# Designing a minibinder for a TetR/AcrR family regulator

A protein surface that mixes hydrophobic and charged side chains poses a double problem: a binder must cover nonpolar patches without stranding charges away from water. The site here lies on a TetR/AcrR family transcriptional regulator from Actinomycetota, and the binder is a three-helix protein of 63 residues. All structures and outcomes come from computation, not laboratory measurement.

Target sequence: MADAASEPRRNGRSTDTHQRIHEVALDLFLQRGFSHTTLQDIADELGLTRAALYYHYRSKDDLIASLIQPAKDAVDAFLDHAQRTDPPARELLEGFFDLNYRHRRIFLALVRDPTGLGSVDAEGWVTELAATAQRLLAGDDPTPDGRIRAVVAINGLSRCATVLPDIPHDELRRRSVDLGLQILEDQR

Starting binder: FFLQEVLDLFRLRRYLRRVARRANAGAGEEERRRARRRVDRIIEGLVRLFFPDEIEVVERMAA

In silico complex, binder last:
């Protein structure tokens, strides 16, 4: 995400080609899983030779890592911003929804075939996302009830963003975030 | 969220593949390949068991 915003103004074939490769690869990975998709399969779908695709990505692992990198960058940016600024709960929930919704295709491809995680060092950032989000919503010294509310809100929001594709985006975002806020703010 | 559970399944697959490799170290290549396929089928089954809604969405996206 940051890379797209910070890149030079490029309207060249290499930028379009990378986007085409990513879209086709992700479609095939969703359809077949990472394990059952080869670089040759992707090249064939694009109308490229294997050599032409190799010019862009030296291996399937490199291609998968490049598909995951924007999501990883977004997770890192979300956590860094949230930890530095300690934003209101609504802003946290909105950011968390947006993160999951924007990157839902690569996240769902990883659900489809977890072997894709072998292409990146996922141990640190995946583990930290849930723990940090829950901690920030629950506060510094939370009660058991506050911890439970944060877990429910985070998990509910994540699933709303990823498994309810038939609800229009603006309605889904609004209703999910409003409900998450109610869960967090219900008095004892 | 589900990325943590996906990581757990990835770790489980890696572990089960390691166990299968050690258990079949003296076996022929066909037997080792069969053992690896059994592990992969277990993981595929667990994905469908734990993430049925996500798989439904994935299959709709792929259609």
């Amino acid at each position: 995400m940051a890379d797209a915003a910070s890149e030079p103004r490029r309207n060249g074939r290499s930028t379009d080609t990378h986007q085409r490769i990513h879209e086709v690869a992700l479609d095939l990975f969703l359809q077949r899983g990472f394990s059952h998709t080869t670089l040759q399969d992707i090249a064939d779908e694009l109308g490229l030779t294997r050599a032409a695709l190799y010019y862009h990505y030296r291996s399937k692992d490199d291609l998968i890592a490049s598909l995951i990198q924007p999501a990883k960058d977004a997770v890192d940016a979300f956590l860094d911003h949230a930890q530095r600024t300690d934003p209101p709960a609504r802003e946290l929930l909105e950011g968390f929804f947006d993160l999951n919704y924007r990157h839902r295709r690569i996240f769902l491809a990883l659900v489809r075939d977890p072997t894709g995680l072998g292409s990146v060092d996922a141990e640190g950032w995946v583990t930290e996302l849930a723990a940090t989000a829950q901690r920030l919503l629950a506060g510094d010294d939370p009660t058991p009830d506050g911890r439970i509310r944060a877990v429910v809100a985070i998990n509910g929001l994540s699933r709303c963003a990823t498994v309810l594709p038939d609800i229009p985006h603006d309605e889904l975002r609004r209703r999910s975030v409003d409900l998450g806020l109610q869960i967090l703010e219900d008095q004892r | 969220f589900f990325l943590q559970e996906v990581l757990d399944l990835f770790r489980l697959r890696r572990y089960l593949r390691r166990v299968a490799r050690r258990a079949n170290a003296g076996a022929g290549e066909e037997e080792r390949r069969r053992a690896r396929r059994r592990v992969d089928r277990i993981i595929e089954g667990l994905v469908r068991l734990f993430f049925p809604d996500e798989i439904e969405v994935v299959e709709r996206m792929a259609a």

Mutations are always in the binder.

1. Binder F2, in helix 1, lies against target F107, V111 and T162. What does F2V do? Prediction: The design ranks about the same and is set aside. Valine only grazes target V111, but new contacts from binder F1, L3 and Q4 may compensate for the missing ring.

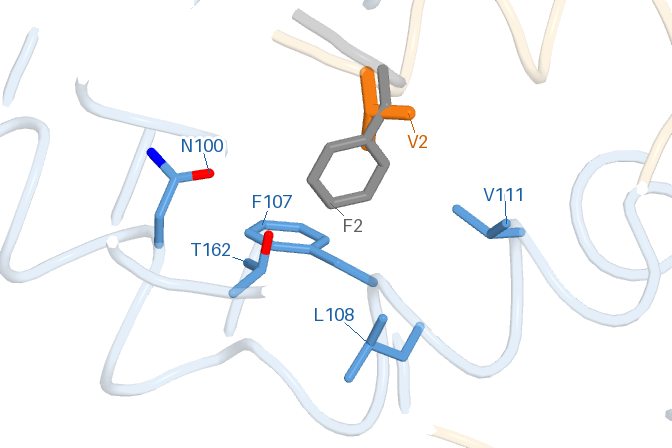
F2V, with the old side chain gray, the new one orange, and target residues including F107, V111 and T162 blue. In every panel, a dashed line is a polar contact in that particular model; the discussion ignores those that don't recur across predictions.

2. Next door, binder L3 touches target F107. How does L3D fare? Prediction: It is far less likely to bind, by the model, and leucine stays. No reliable pose emerges, probably because burying a carboxylate beside an aromatic ring costs it water without supplying a polar partner.

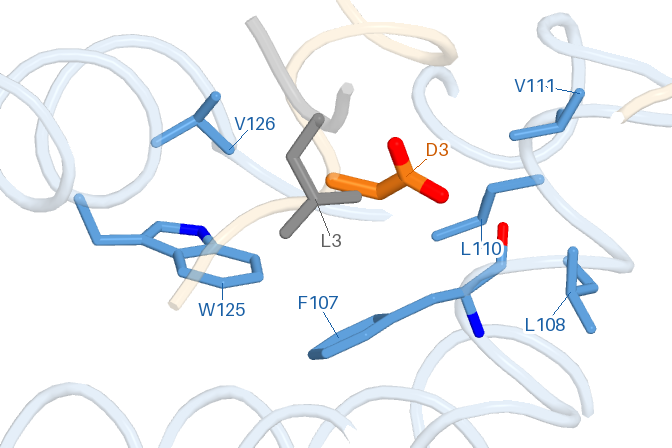
L3D laid onto the earlier design's pose, near target F107, L110, W125 and V126.

3. Binder V6 sits among target L110, V111 and P114. What follows from V6H? Prediction: The mutation is expected to reduce affinity and is dropped. Histidine meets target F107 and V111, while binder L7 and F10 each lose a contact. The larger, more polar ring may unseat helix 1.

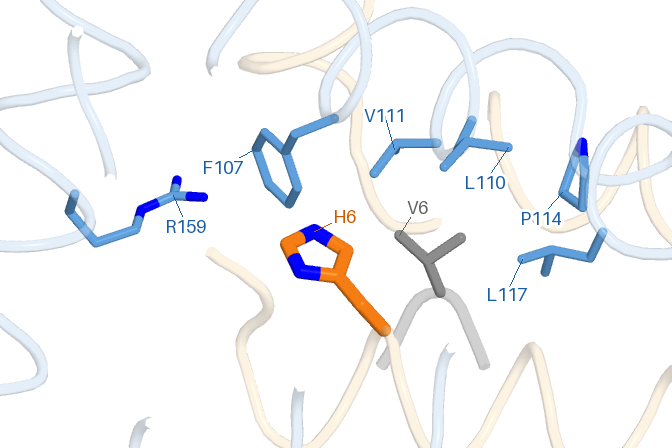
V6H with target F107, L110, V111 and P114.

4. In helix 3, binder R60 forms a salt bridge with target D166. What is the effect of R60T? Prediction: The ranking hardly moves, and arginine stays. Threonine makes no lasting target contact, suggesting that this bridge adds little, as is common for charge pairs exposed to water.

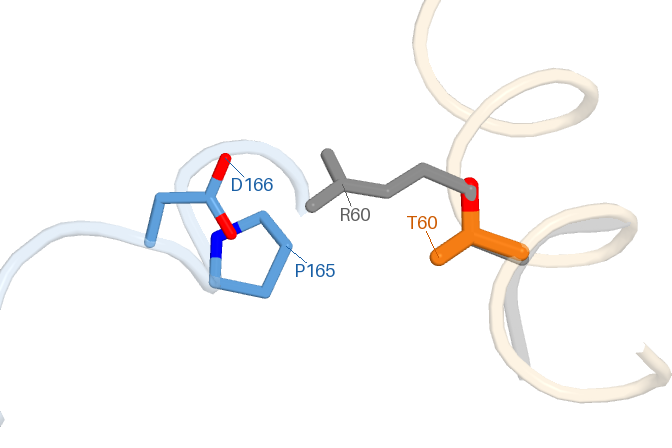
R60T beside target P165 and D166.

5. Binder F2 still contacts target F107, V111 and T162. How does F2Y compare? Prediction: It ranks about level with the starting design, which remains the best design so far. Tyrosine touches target V111 and R159 and hydrogen-bonds to T162, perhaps trading packing for a polar contact of similar worth.

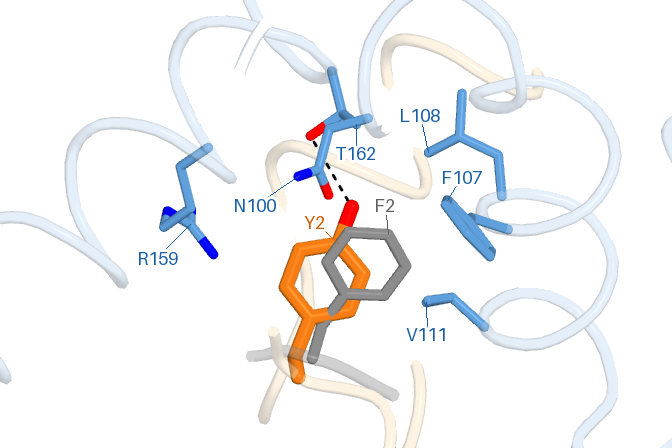
F2Y with target F107, V111, R159 and T162.

6. Binder R13 rests on target T115, while binder G45 in helix 2 has no stable target contact. What do R13Y and G45A do together? Prediction: The design ranks better, and both are carried forward. Tyrosine keeps the contact with target T115, alanine makes none, and binder I43 reaches target P114. Ring packing or alanine's preference for helices could be responsible.

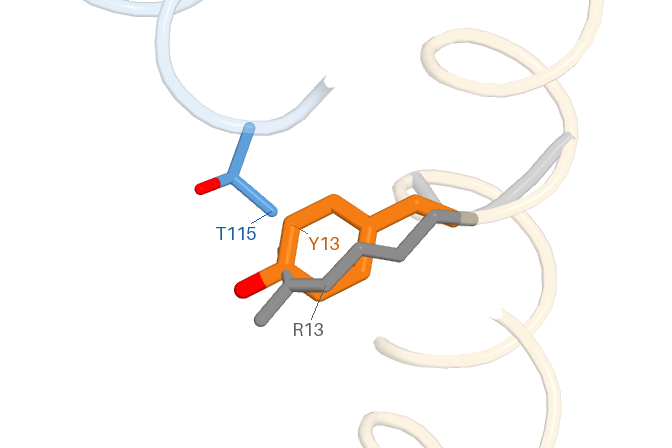
R13Y beside target T115.

7. Binder Q4 touches target V126. What happens with Q4E? Prediction: The mutation is expected to enhance affinity and is kept. Glutamate contacts target V126 and T127, and binder L3 gains target L110. No new salt bridge appears, so the contacts leave the role of the charge unexplained.

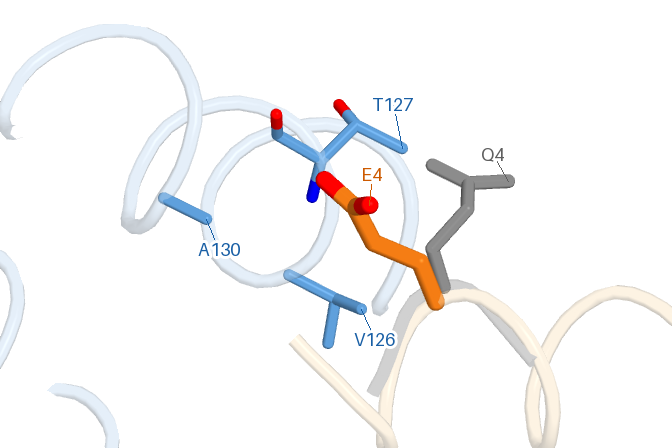
Q4E with target V126, T127 and A130.

8. Binder E4 now meets target V126 and T127, and binder V47 in helix 2 meets target V111 and P114. How does E4Q with V47Y fare? Prediction: The pair ranks far worse and is discarded. The model cannot place the binder with confidence. Glutamine was accommodated earlier, which suggests that tyrosine is too bulky for position 47.

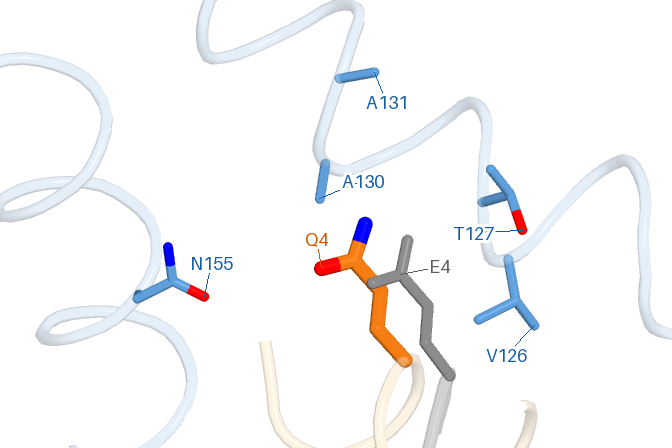
E4Q with target V126, T127 and A130.

9. Binder F2 lies on target F107, V111 and T162, and binder E44 hydrogen-bonds to target H36. What comes of F2I with E44M? Prediction: This design is more likely to bind, by the model, and becomes the best design so far. Isoleucine retains target F107 and V111, methionine rests against target D113, and binder L3 gains target W125 and V126. Closer nonpolar packing may explain the gain, but neither mutation can be credited alone.

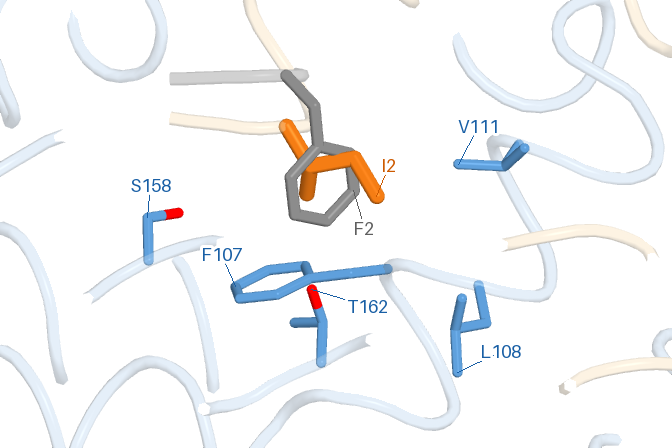
F2I with target F107, V111 and T162.

10. In helix 3, binder E54 touches target L108 and V163 and pairs with target R159. What does E54K do? Prediction: A large reduction in affinity is expected, so glutamate stays. Lysine touches target V111 and puts a positive charge near R159, probably turning attraction into repulsion. Helix 1 also loses some hydrophobic contacts.

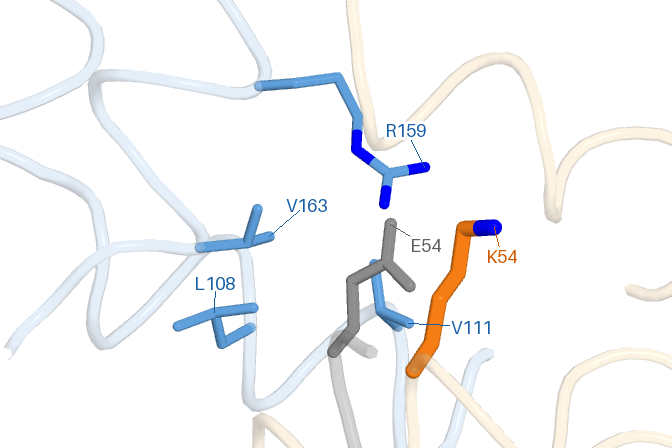
E54K with target L108, V111, R159 and V163.

11. Binder V47 sits against target V111 and P114. How does V47S compare? Prediction: It ranks better and is carried forward. Serine still touches target P114 and adds a hydrogen bond to the backbone of target V111. A small hydroxyl-bearing side chain can apparently satisfy a polar group that valine could only cover.

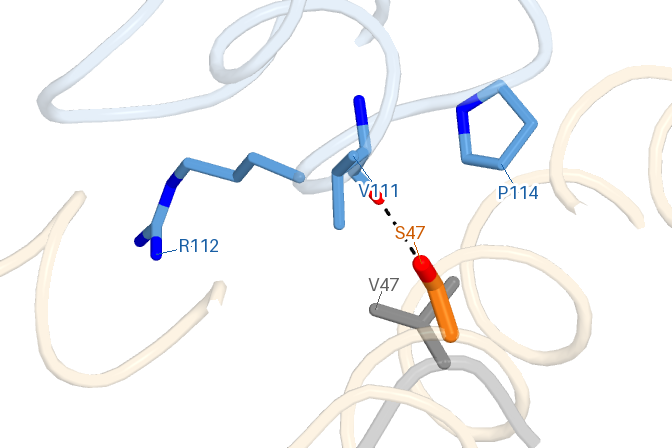
V47S with target V111, R112 and P114.

12. Binder F1, at the chain's start, contacts target F107, V126 and L129, and binder I55 contacts target V111 and R112. What follows from F1M with I55S? Prediction: The design ranks far worse, and neither is kept. Methionine meets target F96 and L129, with a backbone hydrogen bond to N155. Serine only brushes target V111, and binder D53 loses its bridge to target R159. Lost hydrophobic packing at either position could be the cause.

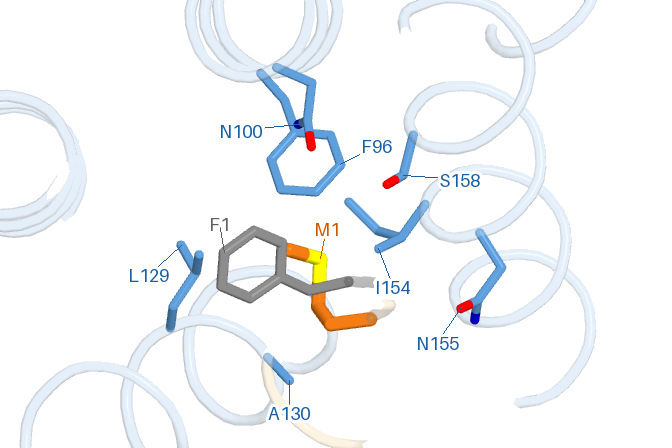
F1M with target F96, L129 and N155.

13. Neither binder N24 in helix 1 nor binder R36 in helix 2 consistently touches the target. What do N24Y and R36E do? Prediction: Binding becomes far less likely, by the model, and both are dropped. Neither new residue engages the target, though binder L7 loses target V126 and binder M61 loses target R104. The contacts do not explain so large an effect; the binder's fold or net charge may be involved.

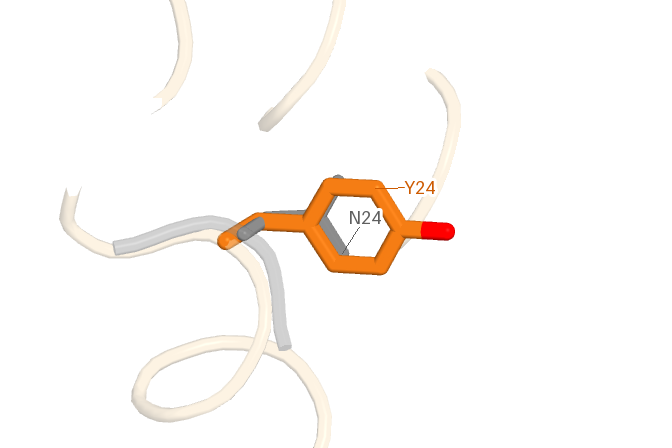
N24Y, with the old binder laid onto the new pose and no target residue close enough to draw.

14. Binder Y13 touches target T115, and binder A62, near the chain's end, touches target Q31. What about Y13W with A62T? Prediction: Expected affinity is about unchanged, and the best design so far stands. Both contacts persist, with tryptophan adding target G118 and threonine adding target L30. Binder V58 loses target R112, which may offset these additions.

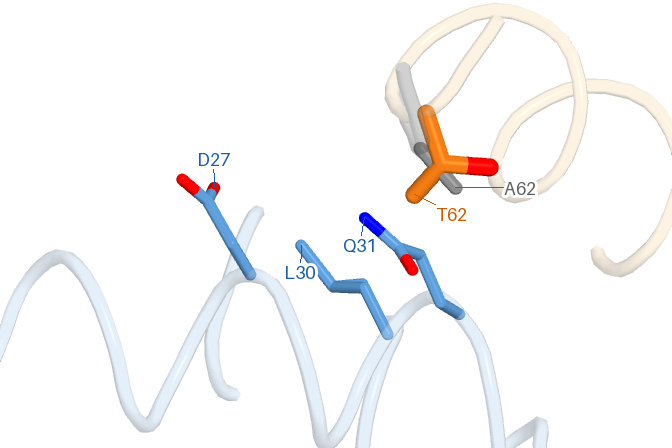
A62T with target D27, L30 and Q31.

15. Binder F1 rests on target F107, V126 and L129, and binder D53 pairs with target R159. How does F1M with D53E fare? Prediction: The pair is expected to reduce affinity sharply and is set aside. Glutamate preserves the salt bridge. Methionine keeps only target L129 and gains the backbone hydrogen bond to N155. Either the missing ring or the longer acid could shift the binder's seating.

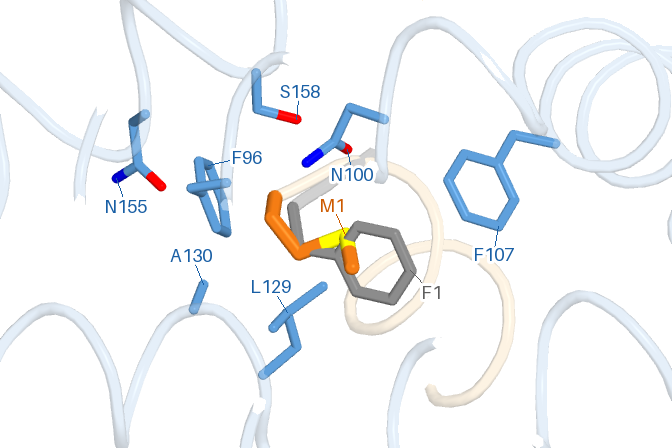
F1M with target F107, L129 and N155.

16. Binder F1 has those same partners, and binder M44 lies against target D113. What happens with F1M and M44Q? Prediction: The design ranks far worse and is discarded. Glutamine hydrogen-bonds to target D113, while methionine touches target L129 and A130 and repeats the backbone bond to N155. Every design containing F1M falls steeply, suggesting that the ring matters, although this mutation is never tested alone.

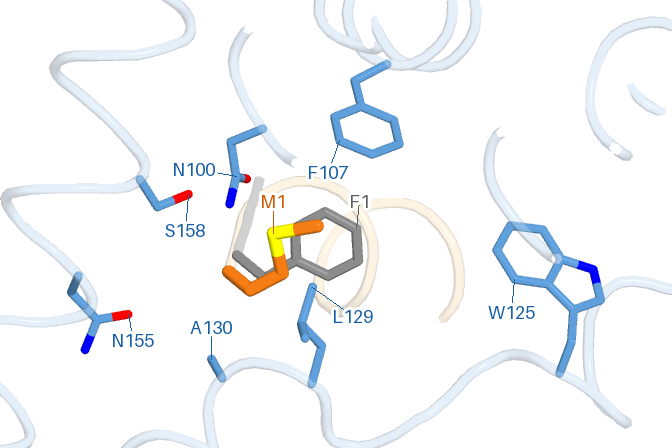
F1M with target L129, A130 and N155.

17. Binder D40 touches target S35, and binder E54 contacts target L108 and V163 while pairing with R159. What do D40E and E54V do? Prediction: Together they rank worse, and neither is kept. Binder E40 still meets target S35, while valine touches target V111 and V163 but cannot form the salt bridge. As with E54K, losing that bridge is a plausible cause, though D40E may contribute.

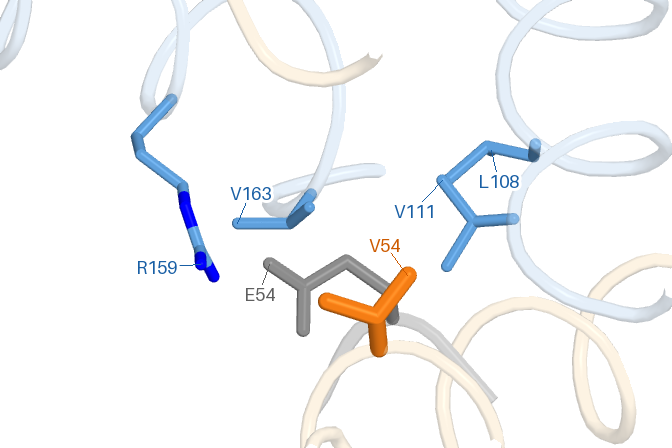
E54V with target L108, V111, R159 and V163.

The best design overall is design 11, which carries F2I, Q4E, R13Y, E44M, G45A and V47S. It ranks far better than the start, and its interface is predicted with confidence.

Final binder: FILEEVLDLFRLYRYLRRVARRANAGAGEEERRRARRRVDRIIMALSRLFFPDEIEVVERMAA

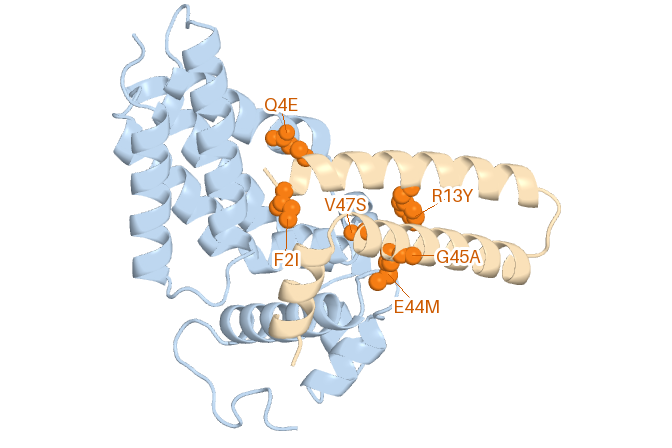
The final complex, with the target pale blue, the binder pale orange and side chains that differ from the start as orange spheres.

The predictions favor a nonpolar face on and just before helix 1, covering target F107, L110, V111, P114 and V126. On the binder, that means leucine at 3, a compact valine at 6 and probably an aromatic ring at 1, while position 2 accepts several sizes. They also favor glutamate at 4, serine at 47 to reach the backbone of target V111, and glutamate at 54 opposite target R159. Binder Y13 with A45, and I2 with M44, are supported only as pairs, and the salt bridge from position 60 appears dispensable. The predictions argue against an acid at 3, histidine at 6, a positive charge at 54 and probably bulk at 47, and against assuming that positions outside the interface can be changed freely.